# Shaping a nanobody against nicotinamide-nucleotide adenylyltransferase

Target, nicotinamide-nucleotide adenylyltransferase: MMRAFYIGRFQPYHFGHHAVITRIAEEVDELVIGIGSAQKSHEATDPFTAGERVLMLYNALENLPVRHYVLPIEDVRYNSIWVHHVASRTPRFDVVYSNNPLVIQLFREAGFCVKESPLYVRERYSGTEIRRRMIAGEKWEHLVPKPVAETIKDIDGITRLRNVSASDSNFSL

Starting nanobody: QVQLVESGGALVQPGGSLRLSCAASGFGRRIPLMRWYRQAPGKEREWVAGMETISMTKSYEDSVKGRFTISRDDARNTVYLQMNSLKPEDTAVYYCNVLSFREYWGQGTQVTVSS

Modelled complex:
Amino acid sequence: MMRAFYIGRFQPYHFGHHAVITRIAEEVDELVIGIGSAQKSHEATDPFTAGERVLMLYNALENLPVRHYVLPIEDVRYNSIWVHHVASRTPRFDVVYSNNPLVIQLFREAGFCVKESPLYVRERYSGTEIRRRMIAGEKWEHLVPKPVAETIKDIDGITRLRNVSASDSNFSL
Amino acid sequence: QVQLVESGGALVQPGGSLRLSCAASGFGRRIPLMRWYRQAPGKEREWVAGMETISMTKSYEDSVKGRFTISRDDARNTVYLQMNSLKPEDTAVYYCNVLSFREYWGQGTQVTVSS
């Protein structure tokens, strides 16, 4: 039994993430997917809640041929406790997949097997570019799995993103 | 090595049909996403159709919906674009695109719809 860990913000989940997850699923028996910065939402760079992101991944991965877990993971103040924090929120896992240098460093220092495979070439598929297109009224739906696009439309997510991205109208509660 | 080889581009009359093929080699067992793009002279490259492997979901750009059909032969790692009711505005170089660990592009195949 080999269980992998993979973490991303998924703001939103897109085909870049999907391609990576699909390839990891060919190498392992189970996959733990962490939704990073789970506490963030309704911001220009993080428009969607953790629950909305869970729904996006749940529906997009319905037919993934391995058992998988989608688990929100909030940020912590100190990087030095972050691996322990992740471990407290997840089933045990045997290998970490990441292209984030900090994630790689922290897990390796904690004694985990980390695969840095070439999973990080995503110039056209980035959350930043997709959000830019949403704000600008440019085509974006072909950059994400269909269930992700449906979820964003169901929550009126484009309107939310545009409203929270307006620099002169950002107010605290 | 990784290769994408398109074929099937030709000169056709308006209302005609063509079938484009893209043979993918050097990719593991499963290709997550296979797509067709096109680029008309003087225009930016645009997405035309795509097929996602896990859900088997097909998607199309609005101007080709109902006229073009994407399909796949998993045994041969080949994706097809059946283009029916071709119009002069469909004239373009058609590119195969694969998203796996990286984004890969083919060399393109010319489709010309003469009036």

The largely helical site on the target includes nonpolar Phe15, Ala19 and Leu64, polar His18, Asn63 and Tyr125, and charged Arg23, Glu26 and Arg124. Numbering is sequential along each chain and follows no antibody scheme. All structures and outcomes here are model predictions, so experiments might show different binding effects.

## Leu99Tyr

How does tyrosine fare at this CDR3 position?

Prediction: Leu99Tyr greatly underperforms the starting design in silico. Leucine rests against target Phe15, Ala19 and Tyr125, whereas the mutant cannot be placed reliably. This largely nonpolar patch may accommodate the hydroxyl poorly. The starting sequence remains the working design, the basis for comparison.

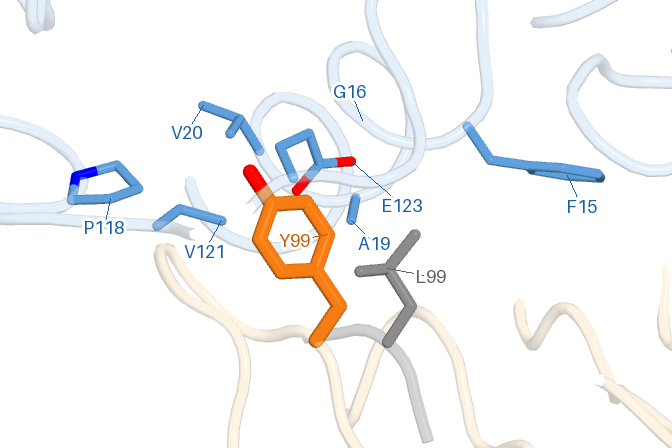
Leu99Tyr, with the old side chain gray, the new one orange, and target residues including Phe15, Ala19 and Val121 blue. These views use one predicted model apiece and draw its polar contacts as dashes; the description keeps to bonds found in a majority of the models.

## Ser55Ala

What follows from removing this CDR2 hydroxyl?

Prediction: Ser55Ala improves predicted binding and enters the working design. Serine only grazes target Asn63, while alanine sits against Pro147, and neighboring binder Ile54 gains target His18 and Leu61. A methyl group probably suits these nonpolar surroundings better.

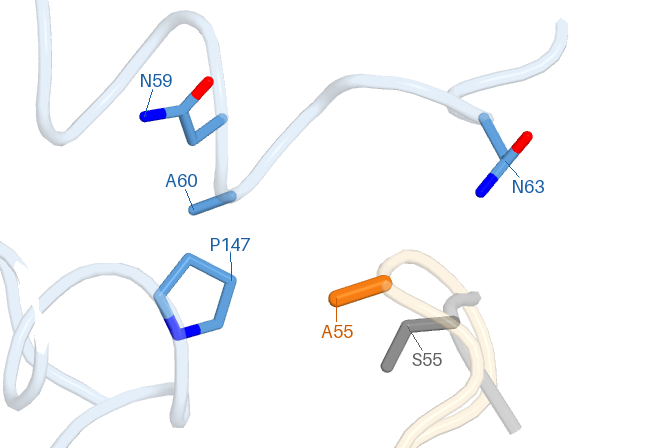
Ser55Ala with target Ala60, Asn63 and Pro147.

## Phe101Leu

What happens when a branched chain replaces this CDR3 ring?

Prediction: With Phe101Leu, predicted affinity rises, and the substitution is kept. Leucine retains target Arg23 and trades Pro118 for Val20, perhaps fitting the helix surface more closely. Binder Ile54 also gains a backbone hydrogen bond with target Asn63.

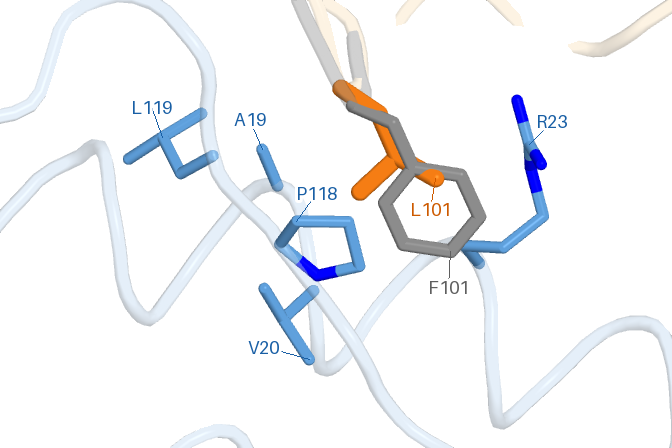
Phe101Leu with target Val20, Arg23 and Pro118.

## Arg30Phe and Glu103Asn

What is the effect of removing charges from CDR1 and CDR3 together?

Prediction: Arg30Phe with Glu103Asn is far inferior by the score, and both are dropped. Phe30 lies against target Glu26 and Pro65, which arginine only brushed. However, Asn103 loses glutamate's salt bridge to target Arg124 and hydrogen bond to Tyr125, and binder Arg29 loses its salt bridge to target Glu26. Lost charge pairing is a plausible cause, though neither substitution is tested alone.

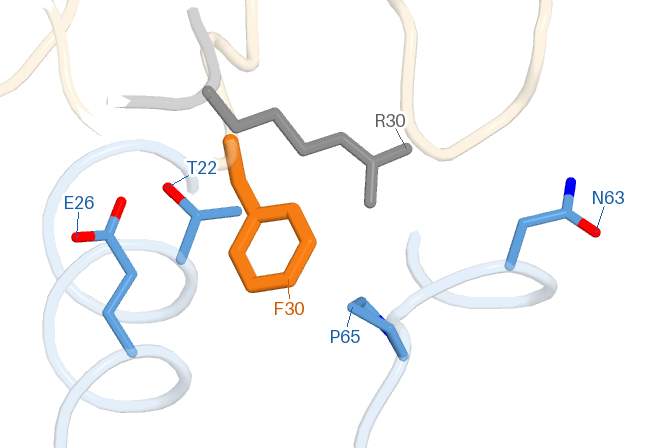
Arg30Phe with target Glu26 and Pro65.

## Leu101Trp

How does position 101 respond to the largest side chain?

Prediction: Leu101Trp reduces predicted binding, so leucine stays. Tryptophan keeps target Arg23 but leaves Val20 for Ser117 and Pro118, and binder Arg29 loses its pairing with target Glu26. The indole may be too broad for leucine's niche.

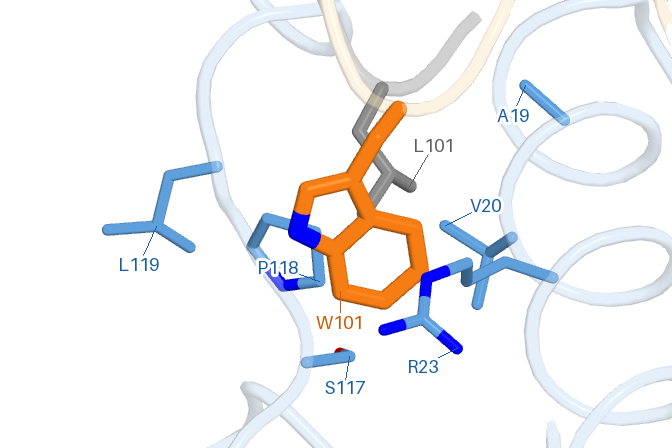
Leu101Trp with target Val20, Arg23, Ser117 and Pro118.

## Ala55Gly

What if position 55 has no side chain?

Prediction: Predicted affinity falls sharply with Ala55Gly, which is discarded. Alanine's contacts with target Ala60 and Pro147 vanish, as does the backbone-to-backbone hydrogen bond between binder Ile54 and target Asn63. Glycine probably leaves a gap and loosens the loop.

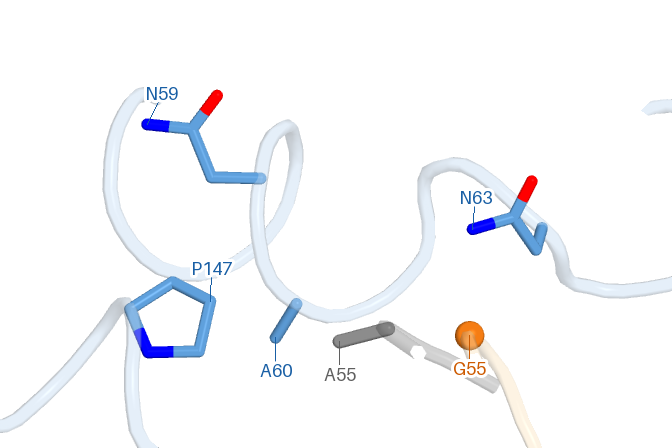
Ala55Gly with target Ala60, Asn63 and Pro147.

## Ala55Tyr

What about an aromatic ring there?

Prediction: Ala55Tyr underperforms by a wide margin in silico, and alanine is retained. Tyrosine leaves target Pro147 but touches His18, Ala60, Leu61 and Asn63 and hydrogen-bonds to the nearby backbone. These gains do not explain the result. Its bulk may shift the binder, whose Arg29 loses the salt bridge to target Glu26.

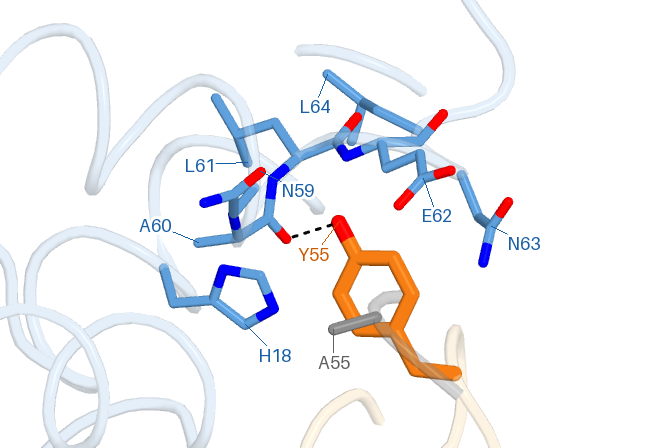
Ala55Tyr with target His18, Ala60, Leu61, Glu62 and Asn63.

## Ile54Thr

How does a smaller, polar residue compare at this CDR2 position?

Prediction: Ile54Thr strongly reduces predicted binding and is set aside. Threonine still meets target His18, Leu61 and Leu64, but loses Thr22 and the backbone-to-backbone bond with Asn63. Burying a hydroxyl beside leucines is likely to be costly.

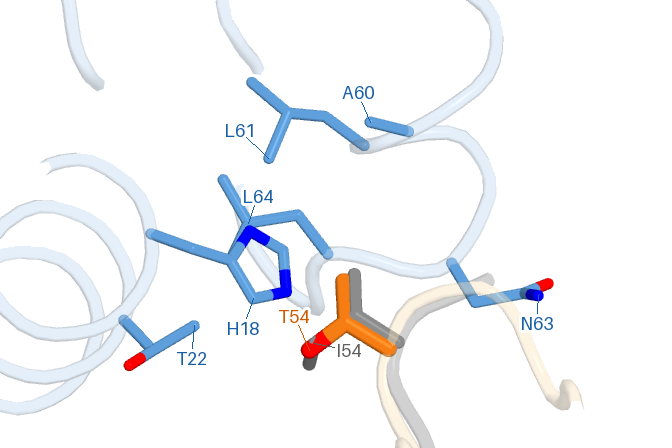
Ile54Thr with target His18, Thr22, Leu61 and Leu64.

## Arg30Ser and Glu52Asp

What comes of shortening side chains in both CDR1 and CDR2?

Prediction: Arg30Ser with Glu52Asp outperforms the working design in silico, and both are carried forward. Arg30 only skimmed target Glu26 and Pro65, and serine makes no lasting contact. Asp52 keeps the hydrogen bond to target His18 without glutamate's packing against Phe15 and His18, while binder Leu33 now reaches that histidine. The shorter acid may fit more neatly, but the credit cannot be divided.

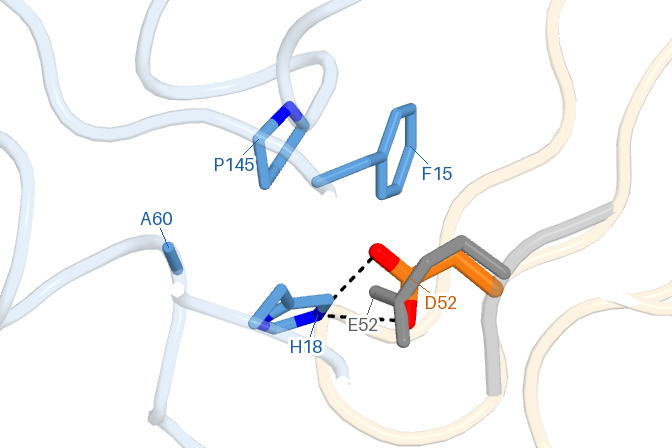
Glu52Asp with target Phe15 and His18.

## Ile54Val

What does trimming one carbon from position 54 do?

Prediction: Ile54Val leaves predicted binding essentially unchanged, and isoleucine stays. Valine loses target Thr22 but holds His18, Leu61, Leu64 and the backbone-to-backbone bond with Asn63. Since valine and threonine are similar in shape, nonpolar character appears to matter more here than length.

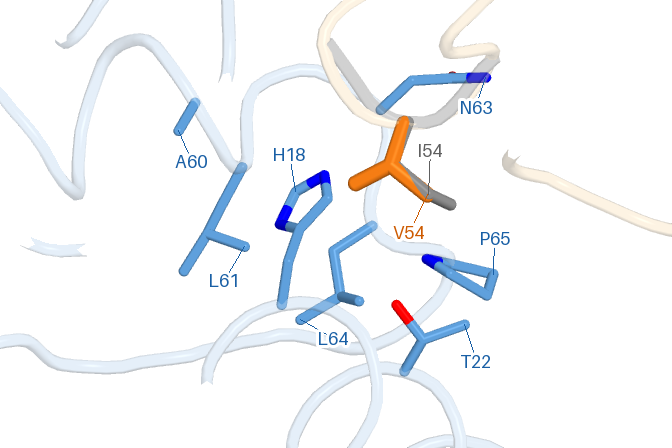
Ile54Val with target His18, Thr22, Leu61 and Leu64.

## Thr57Glu and Ser100Met

How do a new CDR2 acid and a longer CDR3 residue fare together?

Prediction: Thr57Glu with Ser100Met is about level by the score, and neither is adopted. Like threonine, Glu57 lies along target Lys146 and Pro147, though it also approaches the like-charged Glu150. Binder position 100 hardly reaches the target with either side chain.

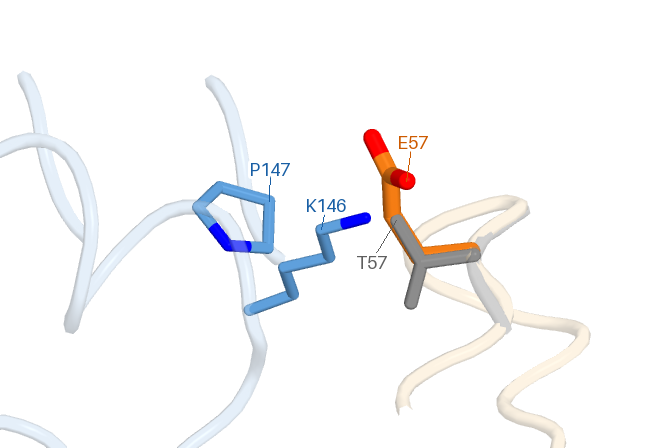
Thr57Glu with target Lys146 and Pro147.

## Met56Phe and Leu101Tyr

What happens when CDR2 and CDR3 each gain a ring?

Prediction: Predicted affinity holds roughly steady with Met56Phe and Leu101Tyr, so the working design stands. Phe56 has only slight contact with methionine's partner, target Asn63. Tyr101 gives up target Val20 and Pro118 and merely brushes Arg23 and Tyr120, while binder Leu99 gains target Ala19. The contacts do not show why this looser fit is tolerated.

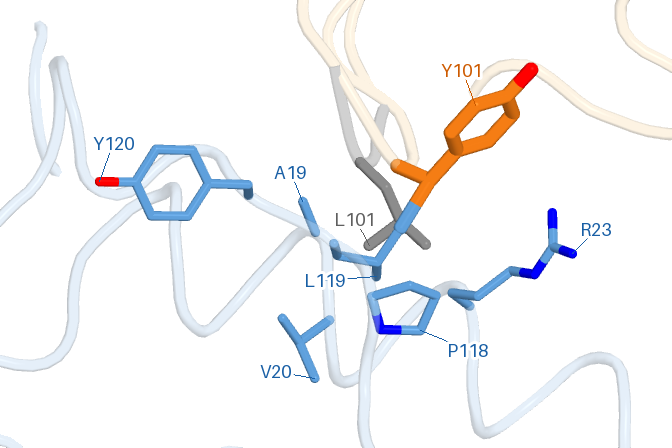
Leu101Tyr with target Val20, Arg23, Pro118 and Tyr120.

## Lys58Leu

Does the charge at this CDR2 position matter?

Prediction: Lys58Leu performs comparably in silico and is not kept. Both residues hydrogen-bond to target Lys146 through their own backbone, which probably makes the side chain secondary.

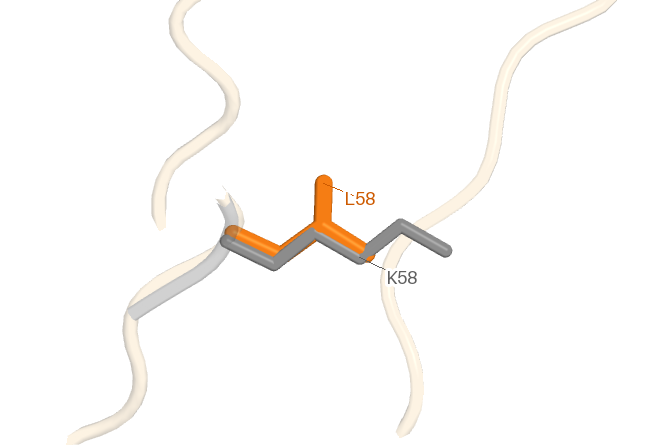
Lys58Leu, with no target residue near enough to be drawn.

## Met56Lys

How is a positive charge received at position 56?

Prediction: With Met56Lys, predicted binding is about unchanged, and methionine remains. Both lean on target Asn63, suggesting that lysine's hydrocarbon stem can stand in for methionine.

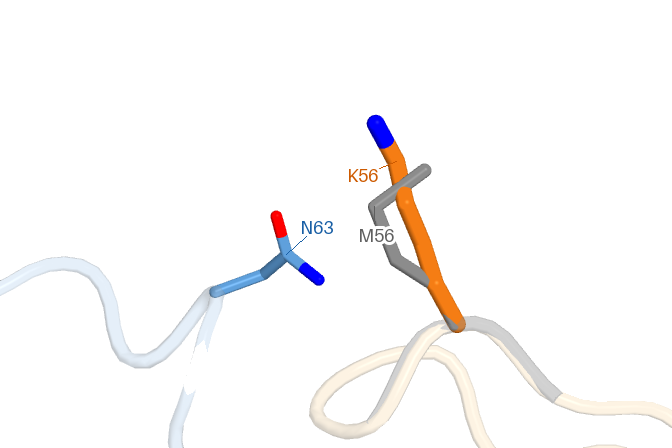
Met56Lys with target Asn63.

## Thr53Val

What does exchanging this CDR2 hydroxyl for a methyl do?

Prediction: Thr53Val roughly ties the working design by the score and is left out. Either residue makes only glancing contact with target Asn63, so there seems little to gain or lose.

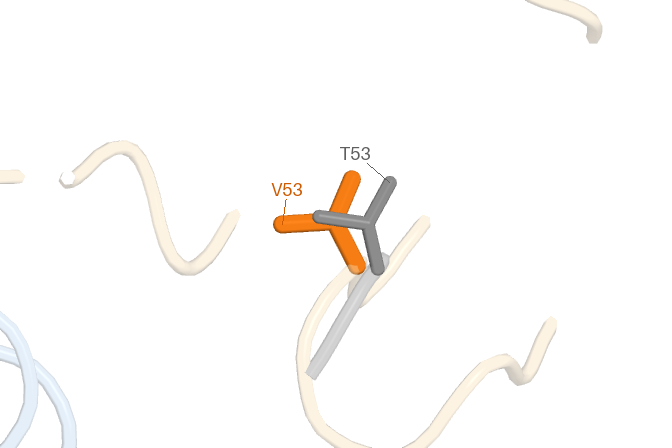
Thr53Val, with no target residue close enough to appear.

## Leu99Phe

How does phenylalanine compare with leucine at position 99?

Prediction: Leu99Phe has little effect on predicted affinity, and leucine is retained. The ring keeps target Phe15 and Tyr125 and exchanges Val121 for Gly16 and Ala19. This tolerance points to the hydroxyl as the likely problem in the tyrosine mutant.

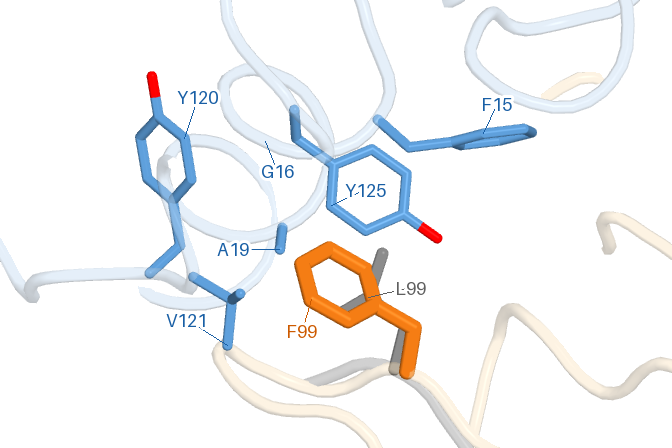
Leu99Phe with target Phe15, Gly16, Ala19 and Tyr125.

## The final design

The best design overall carries Arg30Ser, Glu52Asp, Ser55Ala and Phe101Leu, and it far outperforms the starting nanobody in silico.

Final sequence: QVQLVESGGALVQPGGSLRLSCAASGFGRSIPLMRWYRQAPGKEREWVAGMDTIAMTKSYEDSVKGRFTISRDDARNTVYLQMNSLKPEDTAVYYCNVLSLREYWGQGTQVTVSS

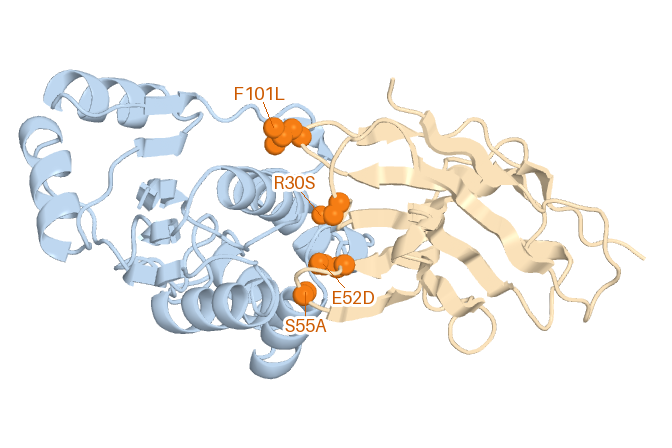
The final complex, with the target pale blue, the binder pale orange and side chains that differ from the start as orange spheres.

## What this target wants

In CDR2, the predictions favor a branched nonpolar residue at 54 against target His18, Leu61 and Leu64, and alanine at 55 against target Ala60 and Pro147. An acid at 52 hydrogen-bonds to target His18, with aspartate favored when combined with binder Ser30. In CDR3, they favor leucine or phenylalanine at 99 beside target Phe15 and Tyr125, and leucine at 101 beside target Val20 and Arg23.

Around this core, modelled salt bridges join binder Arg29, Glu61 and Glu103 to target Glu26, Lys139 and Arg124, respectively. Binder Arg35 and Tyr37 add hydrogen bonds, and its Trp47 rests on target His142. Binder positions 53, 56, 57, 58 and 100 tolerate the substitutions tried.

The predictions argue against hydroxyl-bearing residues at 54, 55 and 99, glycine at 55, tryptophan or phenylalanine at 101, and combining Arg30Phe with Glu103Asn.